The target is a bacterial MPN domain-containing protein: MNDKPSNYPKAKSLPEHQVLEQAAQIIANRHLRGDVFTSPSATKEFLSYKLSQHEREVFAVLLLDSQHRLIEYNELFFGTIDAATIYPREVVKLALARNAAAVIFAHNHPSGEAEPSQADRRITSRLSDALTLIDVRVLDHFIVGESCVSFAERGMI

The starting design is a 66-residue minibinder: QLEEIRKQIERIEKYISEKEEIYELAKQGLGGGYSEYEIEQIFIAIDAAKTVLDYFKELEEEAENQ

The predicted pose of the binder on its target:
């Protein structure tokens, strides 16, 4: 609530999507300093703001340094998440280019259903196998729907 | 640097070769009775490793052309 009573005309409010984007940017800036990625709950908050507004499936990667501080958040793939749309080569390339020591995966389900599918599990395994070859650890995979599910909390990693 | 890239290529090629041998035995029902799920996981690992190998070969080519 940044409005205040005054003799001046009330400023026009920003469109709702712009307000949400600004909030996500503020939260992203906090996470870029590496302060928050030490727990699943903090990571869920960040990812919910970044991914919940997409009307299509988006697959994102959090690139982390050896202390698990955030190097970069990248939205890599758009559209239905499966083996035909997720390319381990691009993830490997990005991880090497950023000198990442670890990664966290995330994607949203616009339907709102956050339960991991069999396809989600297979692509996570495929990406983990590729990244292991370059000594990059996959810490978790989050699915953002109406709720946010962690593979690690489910014992799937 | 080019020497390190080449070492990684060799390591990944050896890994792929070893996994392919296991995969062929598993498909034939040899080597101790692999489930269909285990066979699928071996295949996924080989596919992922070939993807990584292709990228390292690109890096090698780029380094050689500088």
């Amino acid at each position: 609530m940044n409005d205040k009573p005054s003799n001046y005309p009330k400023a026009k409010s920003l469109p709702e999507h712009q307000v949400l984007e600004q909030a996500a940017q503020i939260i992203a800036n906090r996470h870029l300093r590496g302060d928050v990625f030490t727990s699943p709950s903090a990571t869920k908050e960040f990812l919910s703001y970044k991914l919940s507004q997409h009307e299509r499936e988006v697959f994102a990667v959090l690139l982390l340094d050896s202390q698990h501080r955030l190097i970069e958040y990248n939205e890599l793939f758009f559209g239905t998440i499966d083996a035909a749309t997720i390319y381990p080569r691009e993830v490997v390339k990005l991880a090497l280019a950023r000198n990442a020591a670890a990664v966290i995966f995330a994607h949203n389900h616009p339907s709102g259903e956050a339960e991991p599918s069999q396809a989600d599990r297979r692509i996570t395994s495929r990406l983990s196998d590729a990244l292991t070859l370059i000594d990059v650890r996959v810490l978790d995979h989050f699915i953002v729907g109406e709720s946010c599910v962690s593979f690690a909390e489910r014992g799937m990693i | 640097q080019l020497e390190e890239i080449r070492k990684q290529i060799e390591r990944i090629e050896k890994y792929i070769s070893e996994k392919e041998e296991i995969y062929e035995l598993a498909k034939q029902g040899l080597g101790g009775g692999y489930s269909e799920y285990e066979i699928e996981q071996i295949f996924i690992a080989i596919d992922a490793a070939k993807t990584v190998l292709d990228y390292f070969k690109e890096l090698e080519e780029e380094a050689e052309n500088q």

Nothing here was measured; the structures and the outcomes are all computed predictions.

The T51D mutation greatly boosts predicted affinity for the target. Thr51, on the binder's second helix, rests against target Pro88 and Arg89. Aspartate keeps that packing and adds a hydrogen bond to the Arg89 backbone, and its negative charge probably suits the neighboring arginine. Elsewhere, binder Ala48 shifts from target Asp129 to Arg126, binder Val52 reaches target Val92, and binder Tyr55 leaves target Leu96. This variant becomes the working design.

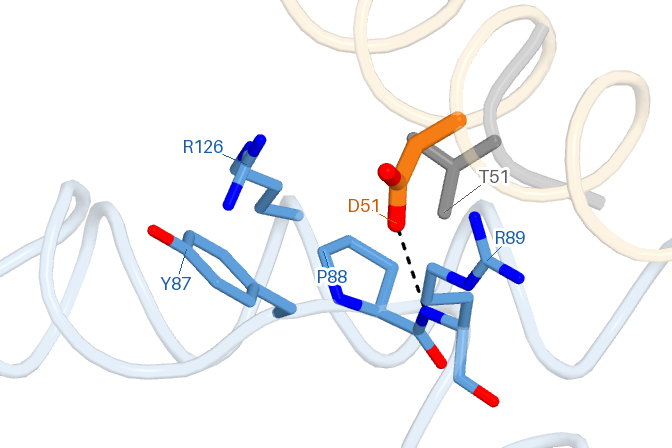
T51D beside target Tyr87, Pro88, Arg89 and Arg126, with the old side chain gray, the new one orange and target residues blue. The close-ups each come from a single predicted structure, whose polar contacts are dashed; the text goes by what most predictions agree on, which may be fewer bonds.

Following F56L, the binder is expected to bind much less tightly. Phe56, farther along the second helix, lies against target Ile134, whereas the leucine variant cannot be placed reliably on the target. Leucine is still hydrophobic, so the size or flat face of the ring may be what matters. Phe56 stays.

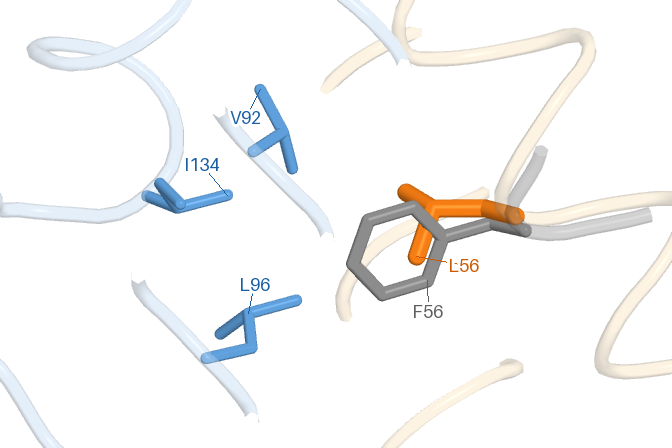
F56L with target Val92, Leu96 and Ile134.

Set against the working design, the combination Q8Y, I44K and A45L is predicted to underperform badly. Binder Gln8 had hydrogen-bonded to the backbone of target Leu133 from the first helix, while on the second, Ile44 touched target Ser125 and Arg126, and Ala45 touched target Asp129. No dependable complex emerges afterward. A lysine facing an arginine could be repelled, and leucine could crowd the alanine's space, but the effects cannot be separated. All three mutations are dropped.

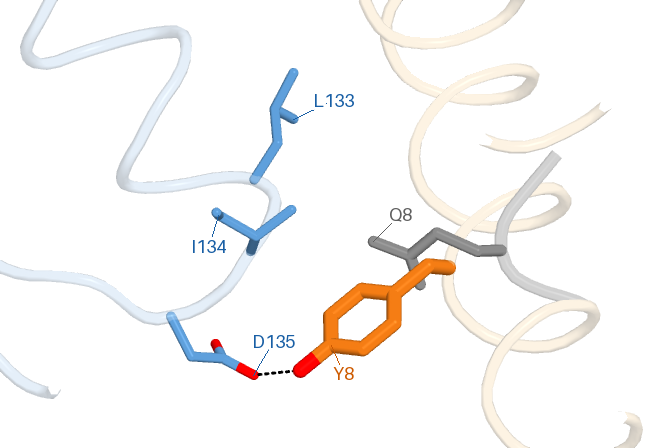
Q8Y with target Leu133, Ile134 and Asp135.

For D47N, the computed effect on binding is strongly unfavorable. Asp47, in the middle of the binder's second helix, forms a salt bridge with target Arg126, and with asparagine the binding mode becomes uncertain. The two side chains are nearly the same size and shape, which points to the lost charge as the cause.

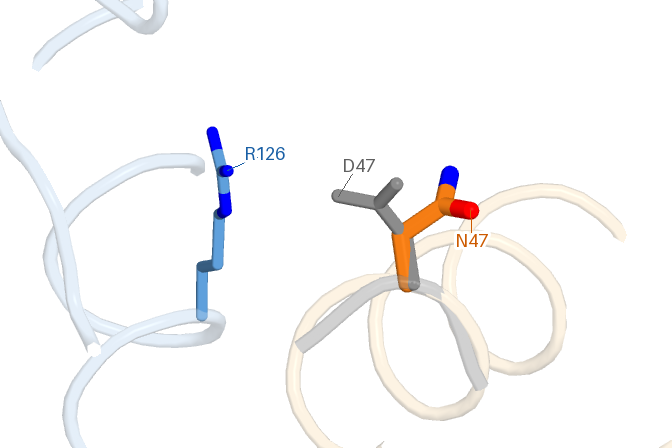
D47N with target Arg126.

The prediction for Y37F is essentially unaltered binding. Neither tyrosine nor phenylalanine makes a consistent target contact from this spot early in the binder's second helix, so removing the hydroxyl seems to cost little and offer little. The working design keeps Tyr37.

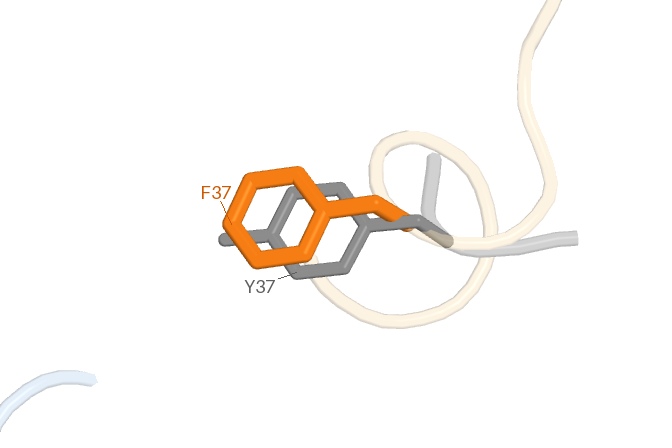
Y37F, with no target residue close enough to draw.

The D51M mutation severely compromises modelled affinity. Methionine still sits against target Pro88 and Arg89, but the hydrogen bond to the Arg89 backbone disappears, and binder Val52 loses target Val92. This undoes contacts that arrived with T51D and suggests that filling the space at position 51 is not enough.

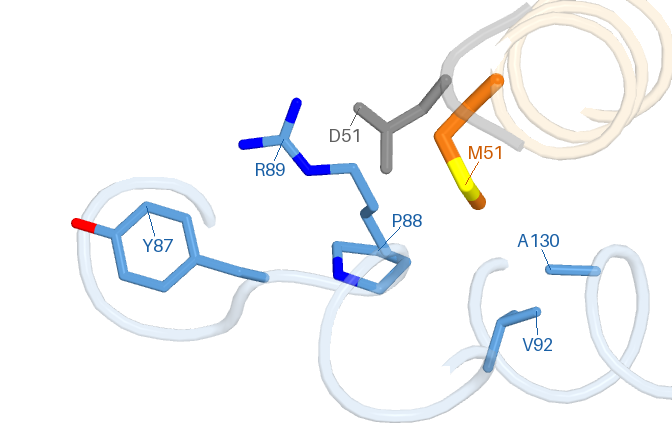
D51M with target Tyr87, Pro88, Arg89, Val92 and Ala130.

With Q41L, the binder is predicted to bind more tightly. Glutamine and leucine alike only graze target Ser125 and Asp129 from the second helix, so the local contacts do not explain the gain. Farther away, binder Ala48 picks up target Pro88. Leucine's liking for helices might help seat the binder, though that is conjecture. Q41L joins T51D in the working design.

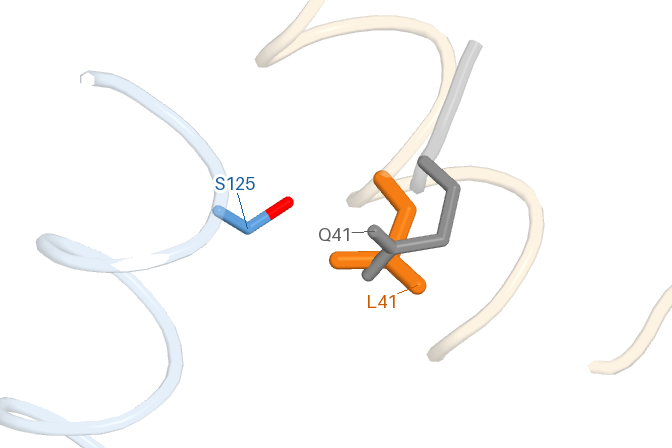
Q41L with target Ser125.

Taken together, E40G, L41M and F56W fall far short of the working design in predicted binding. Beforehand, binder Glu40 pairs with target Arg122, binder Leu41 skims target Ser125 and Asp129, and binder Phe56 meets target Ile134. The variant has no well-defined position on the target. Glycine removes a charge and tends to weaken helices, and tryptophan may be too bulky, but no single mutation can be blamed. None is kept.

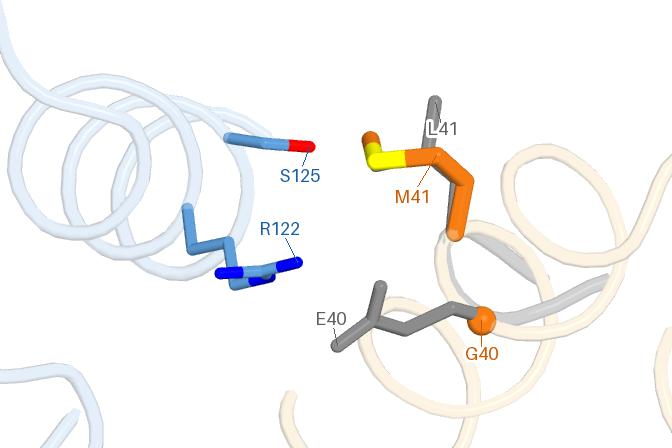
L41M and E40G, with the variant laid onto the earlier design's pose, beside target Arg122 and Ser125.

I44H comes out unfavorable for predicted binding. Binder Ile44 nestles against target Arg122 and Arg126, while histidine only brushes Arg126, and binder Ala48 loses its own contact with that arginine. Arginine has a hydrocarbon stalk beneath its charged tip, and a branched aliphatic side chain probably fits against it better than a polar ring does. Ile44 remains.

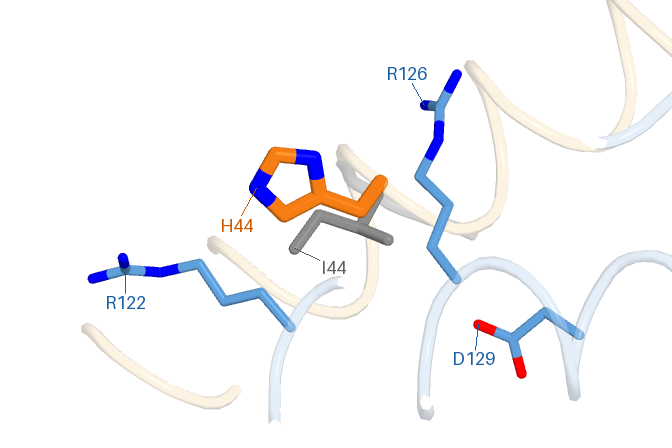
I44H with target Arg122, Arg126 and Asp129.

Modelling D51A gives heavily impaired binding. In the current working design, Asp51 touches target Pro88 and Arg89, hydrogen-bonds to the Arg89 backbone and also forms a salt bridge with its side chain. Alanine can supply neither polar interaction, which may be why no convincing docked arrangement is found.

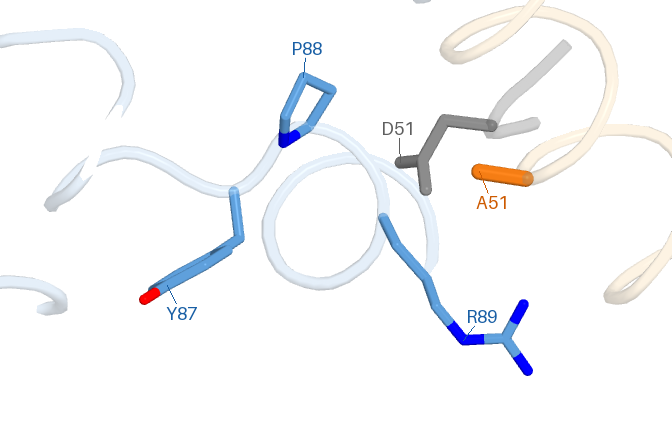
D51A with target Tyr87, Pro88 and Arg89.

The E40M mutation sharply reduces computed affinity. It removes the acid that pairs with target Arg122, and the binder's placement becomes unreliable. Methionine has comparable reach and is comfortable in a helix, so the missing negative charge is the likeliest explanation.

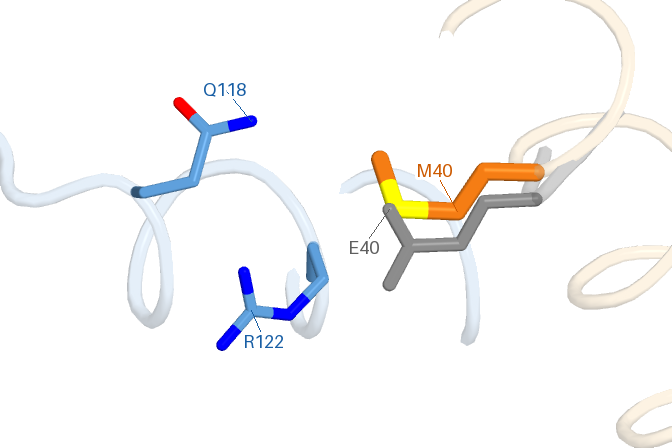
E40M with target Gln118 and Arg122.

After Q1S, Q8A and E40D, the binder is expected to hold the target far less tightly. Binder position 1 has no lasting contact either way. Ala8 gives up the hydrogen bond to the backbone of target Leu133, and Asp40 fails to keep the salt bridge with target Arg122. Binder Ala48 and Asp51 also come away from target Pro88. Aspartate may be too short at position 40 despite its charge, although its share of the loss is unknown. The set is discarded.

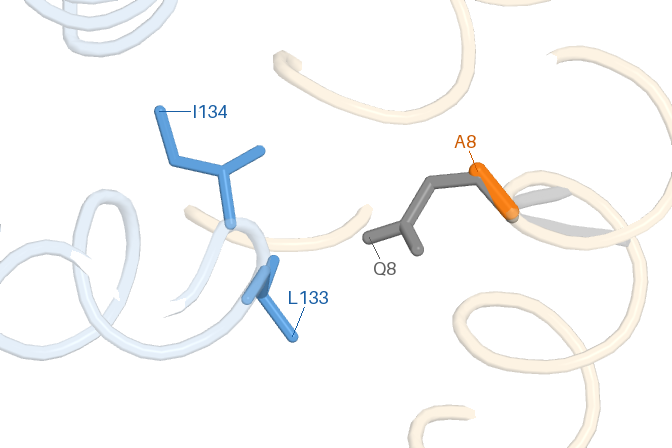
Q8A with target Leu133 and Ile134.

Compared with the working design, E40S is predicted to do much worse. Serine makes no persistent target contact, so the bridge to target Arg122 goes while the other contacts hold. Every replacement tried for binder Glu40 lacks its charge, its length or both, consistent with a need for a long acidic side chain.

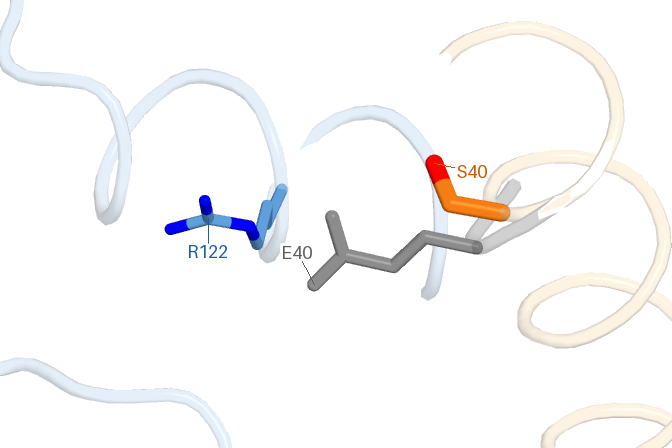
E40S with target Arg122.

For R11Y, Y37F and A48K together, the computed verdict is strongly unfavorable. Binder Arg11, on the first helix, had hydrogen-bonded to the backbone of target Leu133 and paired with target Asp135. Binder Tyr37 lay at the fringe of target Gln118 and Arg121, and binder Ala48 was tucked against target Pro88 and Arg126. The variant yields no trustworthy complex. Since Y37F was neutral earlier, suspicion falls on losing Arg11 or forcing a long cation into the alanine's place. Nothing is carried forward.

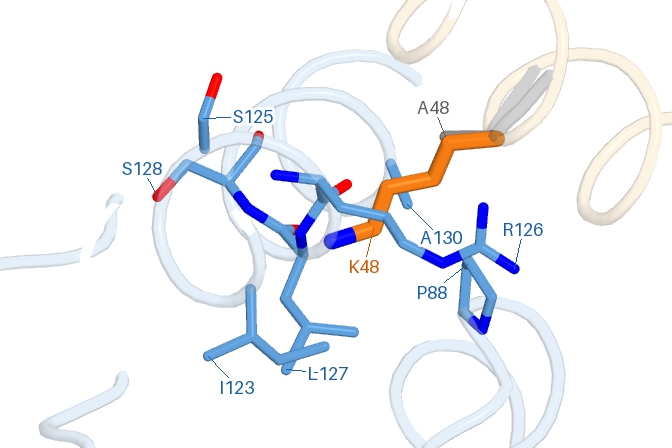
A48K, with the variant laid onto the earlier design's pose, among target residues including Pro88, Ser125, Arg126 and Ala130.

The model returns greatly impaired binding for D51N. Asparagine preserves both the packing against target Pro88 and Arg89 and the backbone hydrogen bond; only the salt bridge with Arg89 is lost. That makes this the cleanest evidence that charge matters at binder position 51, and it fits the poorer results with threonine, methionine and alanine. Asp51 stays.

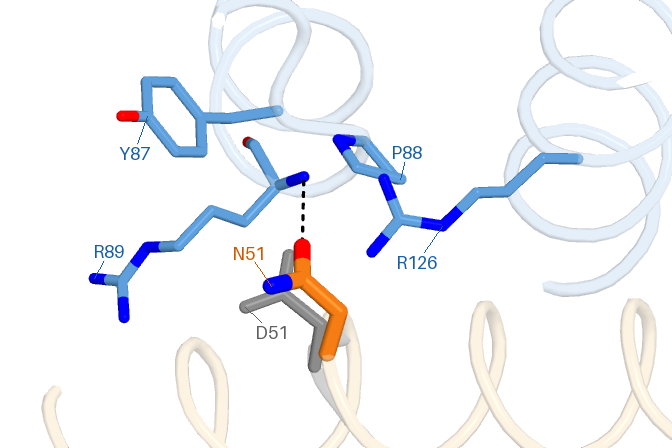
D51N with target Tyr87, Pro88, Arg89 and Arg126.

The Q8Y, I12T and Y15V mutations together raise predicted affinity. All lie on the binder's first helix. Position 8 trades its hydrogen bond to the backbone of target Leu133 for packing against target Ile134, while the smaller Thr12 and Val15 still touch Leu133. On the second helix, the Asp51 backbone gains a hydrogen bond to target Arg89, Val52 reaches target Pro88, and Phe56 reaches target Val92. The reshaped first helix may let the second settle more snugly, but the credit belongs to the set. All three enter the working design.

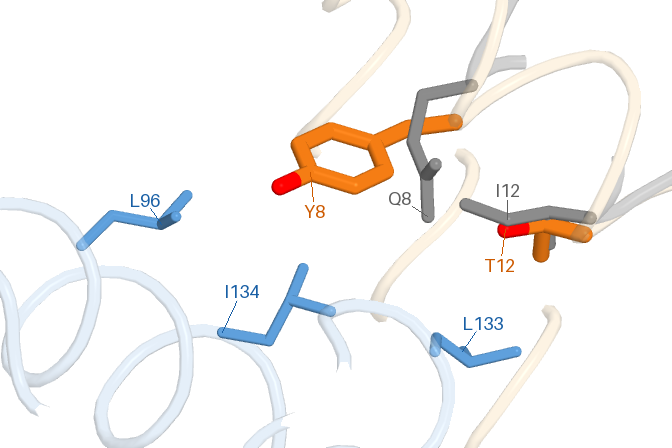
Q8Y and I12T with target Leu96, Leu133 and Ile134.

Following F43A, the binder is predicted to bind about as tightly as the working design. Neither residue engages the target steadily from this second-helix position, which probably explains why a whole ring can go without consequence. With no gain from the swap, Phe43 is retained.

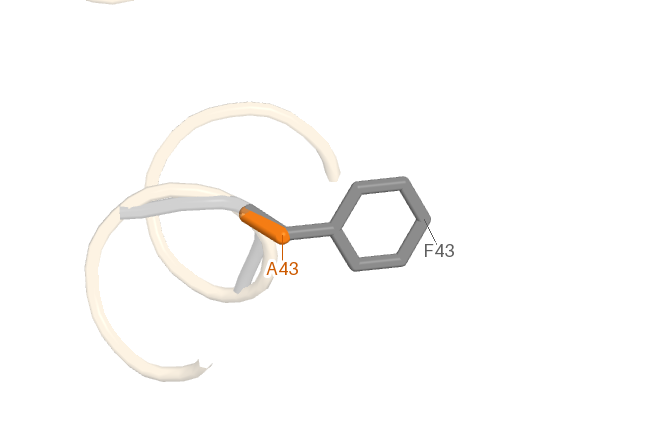
F43A, with no target residue near enough to show.

Tried on the updated working design, Y37F roughly matches it in predicted binding. Binder Tyr37 makes only glancing contact with target Gln118 and Arg121, whereas phenylalanine settles against both and against target Arg122. The extra contact brings no clear benefit, a reminder that a fuller-looking interface need not be a better one. Tyr37 stays.

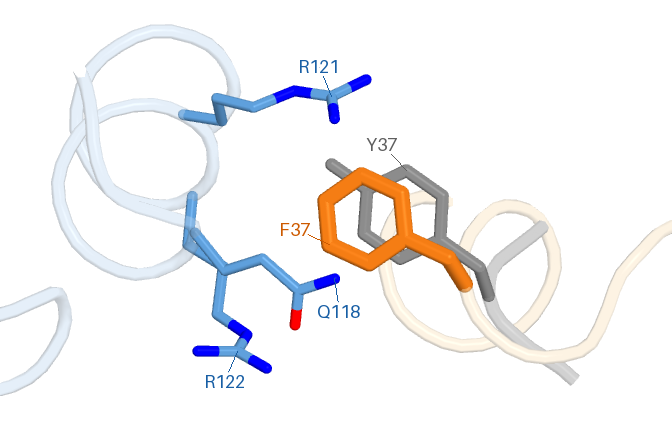
Y37F with target Gln118, Arg121 and Arg122.

T12Y is computed to be highly unfavorable for binding. Binder Thr12 touches only target Leu133; tyrosine keeps that contact, adds target Ile134 and hydrogen-bonds to the backbone of target Ala130. Binder Phe56 also gains target Leu96. However, binder Val52 loses target Ala130 and Leu133, and binder Asp51 loses target Pro88. The large ring appears to win its contacts by displacing the second helix from its own, and it is not kept.

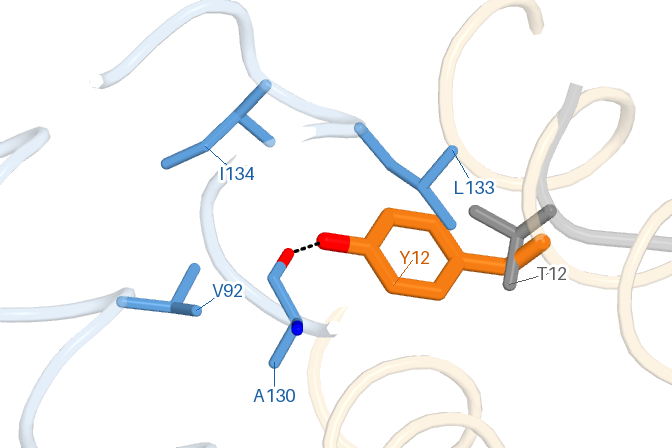
T12Y with target Val92, Ala130, Leu133 and Ile134.

The best design overall carries Q8Y, I12T, Y15V, Q41L and T51D, and is predicted to bind far better than the start, through a well-defined interface: QLEEIRKYIERTEKVISEKEEIYELAKQGLGGGYSEYEIELIFIAIDAAKDVLDYFKELEEEAENQ

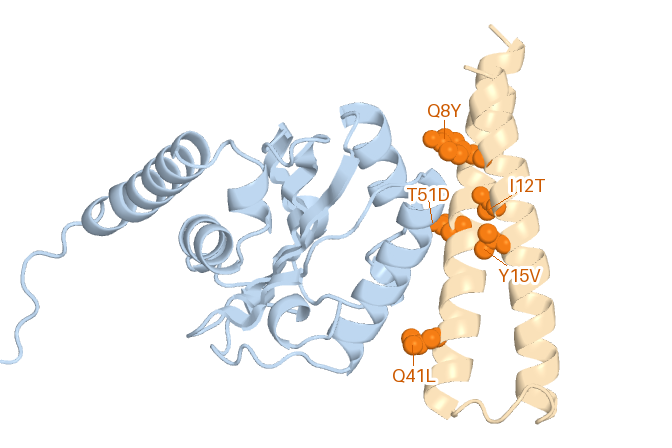
The final complex, with the target pale blue, the binder pale orange and side chains that differ from the start as orange spheres.

Against this target, the predictions favor a helix that presents acids to the target's arginines: binder Glu40 to Arg122, Asp47 to Arg126, and Asp51 to Arg89. Position 40 seems to need glutamate's reach, and even asparagine is a poor substitute at 47 or 51. Binder Asp54 and Glu58 also pair with target Arg89, though neither was varied.

Alongside the acids, the predictions favor closely fitted nonpolar side chains. These are binder Ile44 against target Arg122 and Arg126, small alanines at binder positions 45 and 48 (changed only in combinations), and binder Val52 and Phe56 over the patch formed by target Pro88, Val92, Ala130, Leu133 and Ile134. Leucine is preferred to glutamine at binder position 41. On the first helix, Tyr8, Thr12 and Val15 work as a group around target Leu133 and Ile134, with binder Arg11 reaching target Asp135. Binder positions 37 and 43 tolerate the single changes tried. The things to avoid are neutralizing the acids at 40, 47 or 51, putting histidine at 44, shrinking Phe56 to leucine, and placing a bulky ring at 12.